The target is a DUF1573 domain-containing protein from Bacteroidota.

Target sequence: MKHFLHIPLLILCMFASHVFSQSFSDATVKKQTKGPYIEFTKTTHSFGTITFGEPASYNFEFTNTGTEPLIITNVRSTCGCTVPQWNTQAIAPGASESITVSYDTKRSGGFSKGITVYTNAVNKEIILIIEGEVTANPNKPVLGEK

Starting minibinder: DEAERLIIEYIAYAASRGLNPNLAVSYAVVMVKMEYEERGRKVSKEELRRVLYRLFPKSREAIDRMLDRVFP

Computed backbone of the complex, before any changes:
């Protein structure tokens, strides 16, 4: 059994000539080829109470903490009442950007909406959440009115 | 030229990773900029515009918008 552990030594000999030290060092130290990696500072935002028709938007800040350019390939929301805006260009390693999410406040009532961020990153998709409550529509007819 | 060859190489790489053409170009531009900076060189916005206009002559407006974001 102990002599079967010589197989790794034979593999080492096959690699020794050209990249042995480099391959192991690279595999151990920088083998964490991180690729693009997206990190948000927070993934949930509450607007609290919003006056009907008042603008409501929030910037979800993130950083490319990886080693390759990060691309947001798409941002999808659960309804048309949530409008995401993002930078469609590649984001360099170490750079920070934001995804702006606007909510249609001409929709009264409470809401909790998910936004899915699709990327080329190793950790691929992230879910953002916005929450809040929009006050009653002041122009909406009350019961019994025409 | 060297910038053109690197752009083409990185576009091919990004496409092999599933990026659509517009995203692959954006990826490649940032990669080329990073590679030049690692070598202590700068690549100009105008040099890359010239290269990209040659490669994608029908997409000049999109190229300009992308370059303005990469080179603010």

Every structure and every effect on binding here is a computational prediction, not a measurement.

Q: The first template is the starting design, whose Ser26, in helix 2, hydrogen-bonds to the target's Gln89 and the backbone of Ala90. Does S26D make the binder stickier?

A: No, it is predicted to be less sticky, with no reliable binding pose. Aspartate may fit poorly because it brings a charge against the target's backbone and cannot donate a hydrogen bond as serine does.

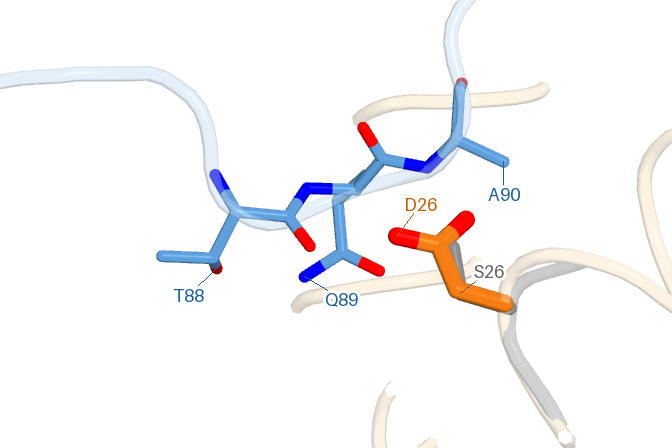
S26D overlaid on the template's pose near target Thr88, Gln89 and Ala90, with the old side chain gray, the new one orange and target residues blue. Here and below, any dashes link polar atoms that lie close in one sampled model; the text goes by what most predictions agree on, which may be fewer bonds.

Q: The binder's Arg69, in helix 4, rests against the target's Gln89. Is R69Q worth synthesizing for tighter binding?

A: Probably not; predicted binding looks unchanged, so the template stays. Gln69 keeps the contact and adds a hydrogen bond to Gln89, which suggests that arginine's charge is dispensable.

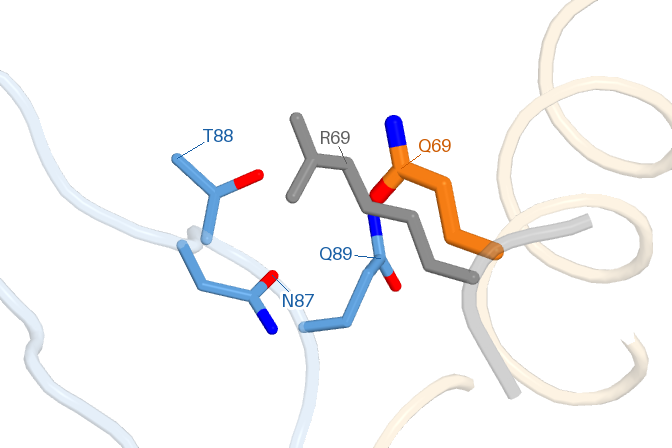
R69Q beside target Asn87, Thr88 and Gln89.

Q: The binder's Val30, in helix 2, nestles against target Pro69, Ala90 and Ala92. What is the outcome of V30R together with R69D, at the Gln89 contact?

A: A large predicted reduction in binding, with no dependable pose. A long, charged arginine seems ill suited to valine's small nonpolar patch, though Asp69 may contribute too.

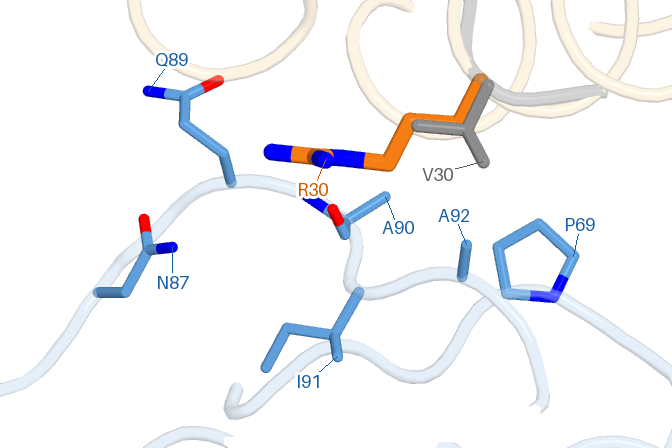
V30R overlaid on the template's pose near target Pro69, Ala90 and Ala92.

Q: Leu19, in a binder loop, touches the target's Ile71. Were the binder to carry L19M, how would it fare?

A: Far worse than the template, by prediction, and its placement becomes uncertain. Methionine is also hydrophobic, so leucine's branched shape may matter, but one contact hardly explains so large a loss.

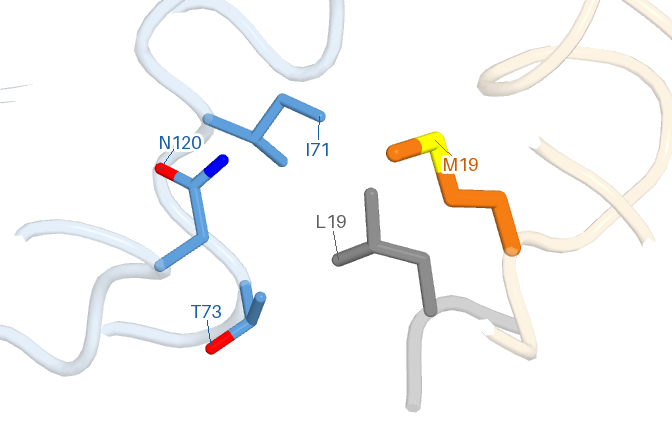
L19M near target Ile71, Thr73 and Asn120.

Q: In the binder's helix 2, Leu23 lies against target Ile71 and Thr73, while Ser26 bonds to Gln89 and Ala90. What affinity change is expected for L23V with S26I?

A: A large predicted decrease, without a convincing pose. Valine has less reach than leucine, and isoleucine lacks serine's hydroxyl; either could be responsible.

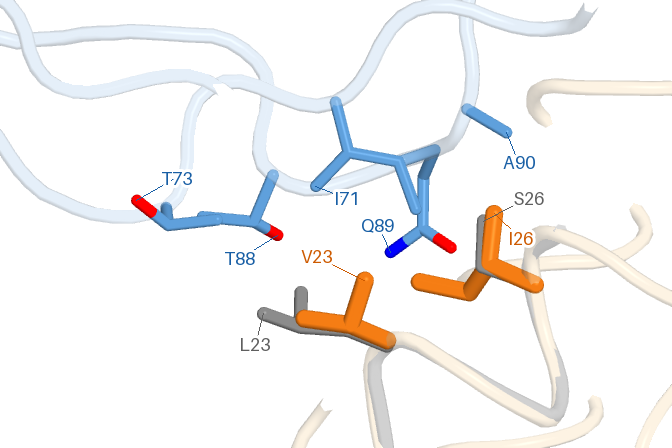
L23V and S26I overlaid on the template's pose near target Ile71, Thr73, Gln89 and Ala90.

Q: Does L19F, replacing the loop leucine that meets target Ile71, bind more tightly or more loosely than the template?

A: Much more loosely, the prediction says, and no pose is trustworthy. Since both a flexible chain and an aromatic ring do badly here, hydrophobicity alone seems insufficient.

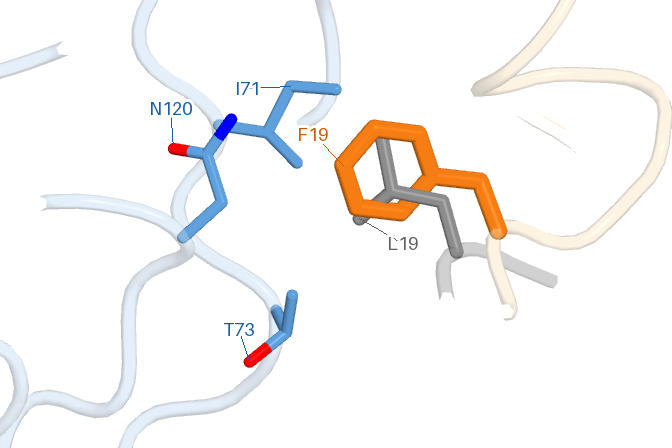
L19F near target Ile71, Thr73 and Asn120.

Q: The binder's Tyr27, in helix 2, hydrogen-bonds to target Glu68 and leans on Pro69. Does Y27L, combined with L19V at the Ile71 contact, make the binder stickier?

A: No, it is computed to be far less sticky, with no settled pose. Leu27 has neither a hydroxyl for the glutamate nor a ring for the proline, but shortening residue 19 could also explain the loss.

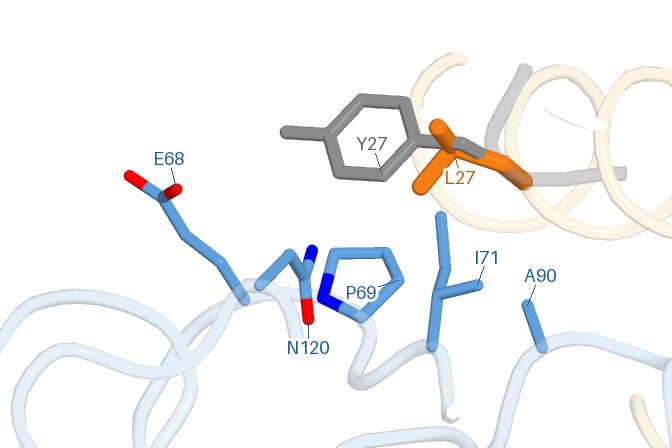
Y27L near target Glu68, Pro69 and Ile71.

Q: Binder Tyr27 meets target Glu68 and Pro69, and Met34, further along helix 2, touches Pro69 and Pro93. Is Y27I with M34F worth making?

A: No, it is predicted to bind far worse, and its docking is uncertain. Isoleucine cannot hydrogen-bond to Glu68, and a rigid phenylalanine may fit the two prolines less well than pliable methionine. This round cannot separate those effects.

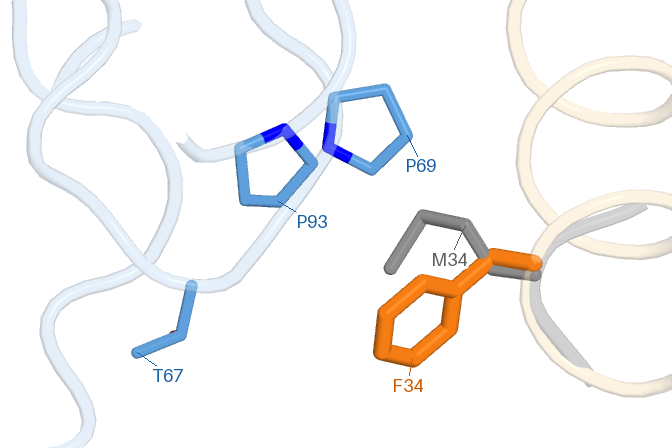
M34F overlaid on the template's pose near target Thr67, Pro69 and Pro93.

Q: Val43 sits in a binder loop and has no consistent target contact. What comes of V43P together with Y27A, at the Glu68 and Pro69 contact?

A: A large reduction in modelled binding, with no reliable pose. Losing tyrosine's ring and hydroxyl is a plausible cause, although proline could also distort the loop.

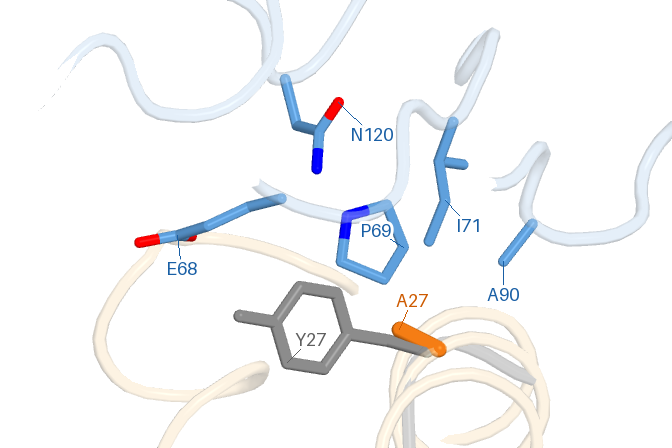
Y27A overlaid on the template's pose near target Glu68, Pro69 and Ile71.

Q: How would the binder fare with R69N, replacing the arginine that lies against target Gln89?

A: It is predicted to be on par with the template, which is retained. The pose shifts, yet Asn69 still touches Gln89, so a shorter, neutral side chain apparently serves equally well.

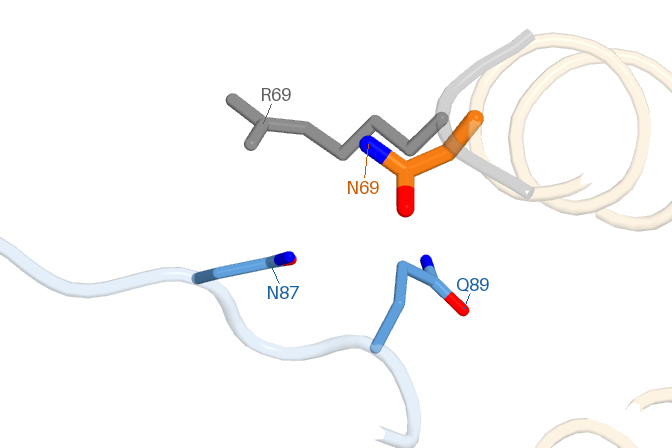
R69N beside target Asn87 and Gln89.

Q: The binder's Tyr13, in helix 1, only grazes target Glu68. What affinity change is expected from Y13N plus R69L, at the Gln89 contact?

A: A predicted decrease, with no dependable pose. Leucine may suit these polar surroundings poorly, or Tyr13 may support the binder's fold; the contacts do not settle it.

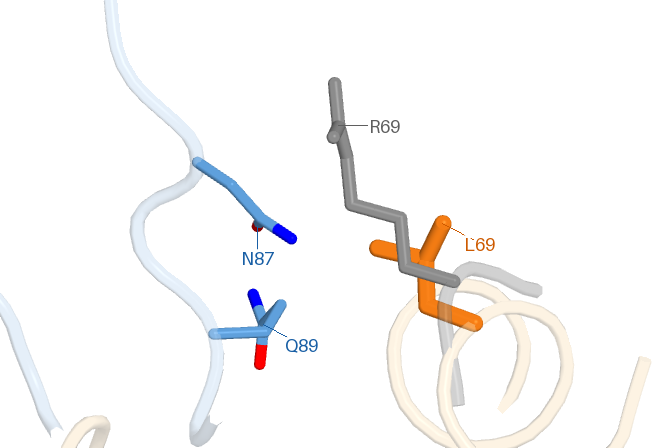
R69L beside target Asn87 and Gln89.

Q: Binder Leu23 touches target Ile71 and Thr73, and Arg69 touches Gln89. Does L23F with R69K bind more tightly or more loosely?

A: Much more tightly, by prediction, and this variant becomes the template. The pose shifts, with Phe23 covering Ile71 and Thr73 and also reaching Thr88, while Lys69 stays against Gln89. The broader ring plausibly buries more surface, but neither mutation is tested alone.

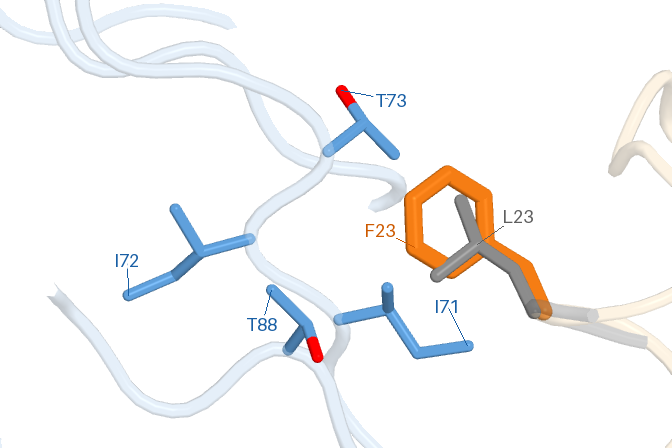
L23F among target Ile71, Ile72, Thr73 and Thr88.

Q: In this template, Lys69 rests on the target's Gln89. Does K69N make the binder stickier?

A: No, it is predicted to be about equally sticky, so lysine stays. Asn69 keeps the Gln89 contact and adds a hydrogen bond to target Asn87. An exposed hydrogen bond may do little more than replace one to water.

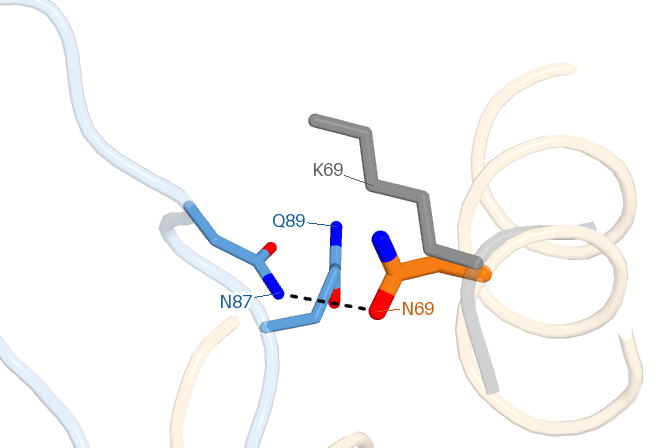
K69N beside target Asn87 and Gln89.

Q: Binder Tyr27 now both bonds to and presses against target Glu68, as well as touching Pro69, while Met34 spans Pro69 and Pro93. Is Y27G with M34R worth synthesizing?

A: No, predicted binding is far worse, and no clear pose emerges. Glycine removes the side chain and can weaken the helix, while arginine puts a charge beside nonpolar prolines. Either may do the damage.

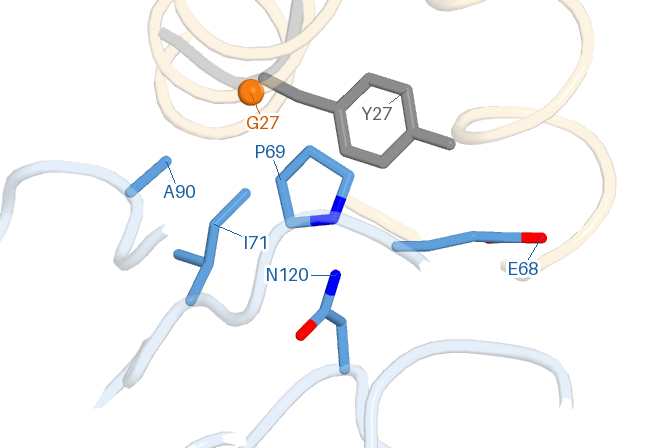
Y27G near target Glu68, Pro69 and Ile71.

Q: Binder Phe23 covers target Ile71, Thr73 and Thr88, and Ser26 bonds to Gln89 and Ala90. What is the outcome of F23I with S26V?

A: A large predicted reduction in binding, without a credible pose. As with L23V and S26I, position 23 gets a side chain with less reach and position 26 loses its hydroxyl, so their roles remain entangled. Both new residues also branch close to the backbone, which helices tend to disfavor.

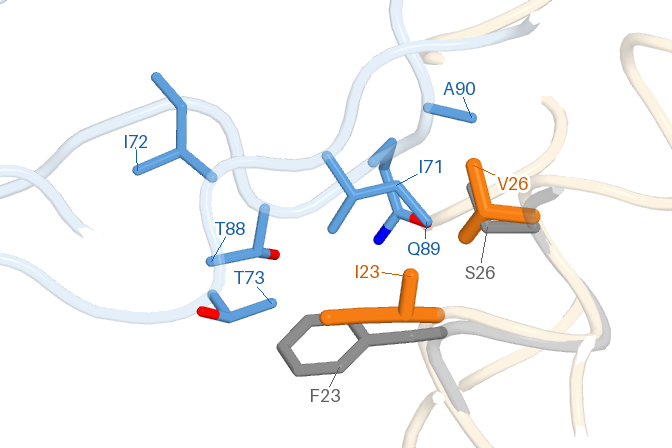
F23I and S26V overlaid on the template's pose near target Ile71, Thr73, Thr88, Gln89 and Ala90.

Q: Were the binder to carry K69Y, replacing the lysine against target Gln89, how would it fare?

A: It is predicted to bind better and becomes the template. Tyr69 keeps the Gln89 contact, and both lies against and hydrogen-bonds to target Asn87 and Glu97. The gain probably comes from pairing a broad ring with a hydroxyl that reaches Glu97, which the glutamine and asparagine variants do not contact.

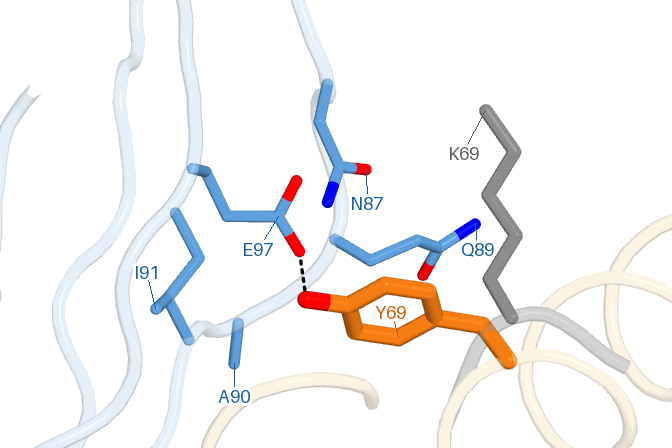
K69Y among target Asn87, Gln89, Ala90, Ile91 and Glu97.

The best design overall carries L23F and R69Y relative to the start. It is predicted to bind far better, through a confidently modelled interface.

Final sequence: DEAERLIIEYIAYAASRGLNPNFAVSYAVVMVKMEYEERGRKVSKEELRRVLYRLFPKSREAIDRMLDYVFP

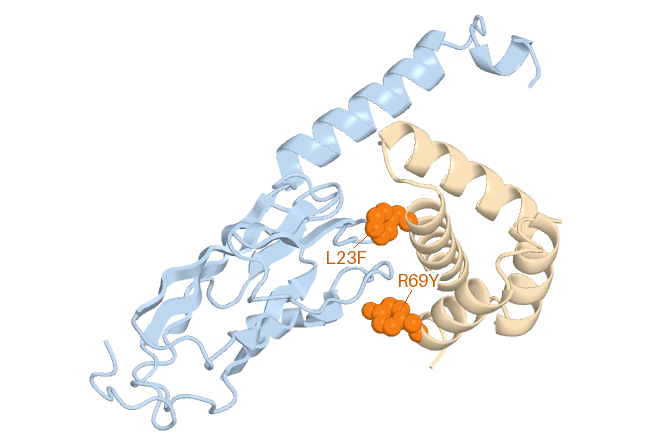
The final complex, with the target pale blue, the binder pale orange and the side chains changed by L23F and R69Y as orange spheres.

Against this target, the predictions favor a binder whose helix 2 lays nonpolar side chains over a surface made mostly of loops. Phe23 covers the target's Ile71 and Thr73, although its Thr88 contact does not persist in the final model. Compact Val30 meets Pro69, Ala90 and Ala92, Met31 touches Pro69, and flexible Met34 spans Pro69 and Pro93. Two hydroxyls supply hydrogen bonds: Ser26 to the target's Gln89 and Ala90 backbone, and Tyr27 to Glu68, with its ring on Pro69.

In the binder's helix 4, Met66 rests on target Gln89; like Met31, it is never varied. Position 69 tolerates several polar side chains, but tyrosine, which engages Asn87 and Glu97, is favored.

The predictions argue against aspartate at binder position 26 and methionine or phenylalanine at 19, even though Leu19 is not among the final contacts. With less certainty, because these mutations come in pairs, they also disfavor valine at 19, valine or isoleucine at 23 or 26, small or aliphatic replacements for Tyr27, arginine at 30 or 34, phenylalanine at 34, and aspartate or leucine at 69.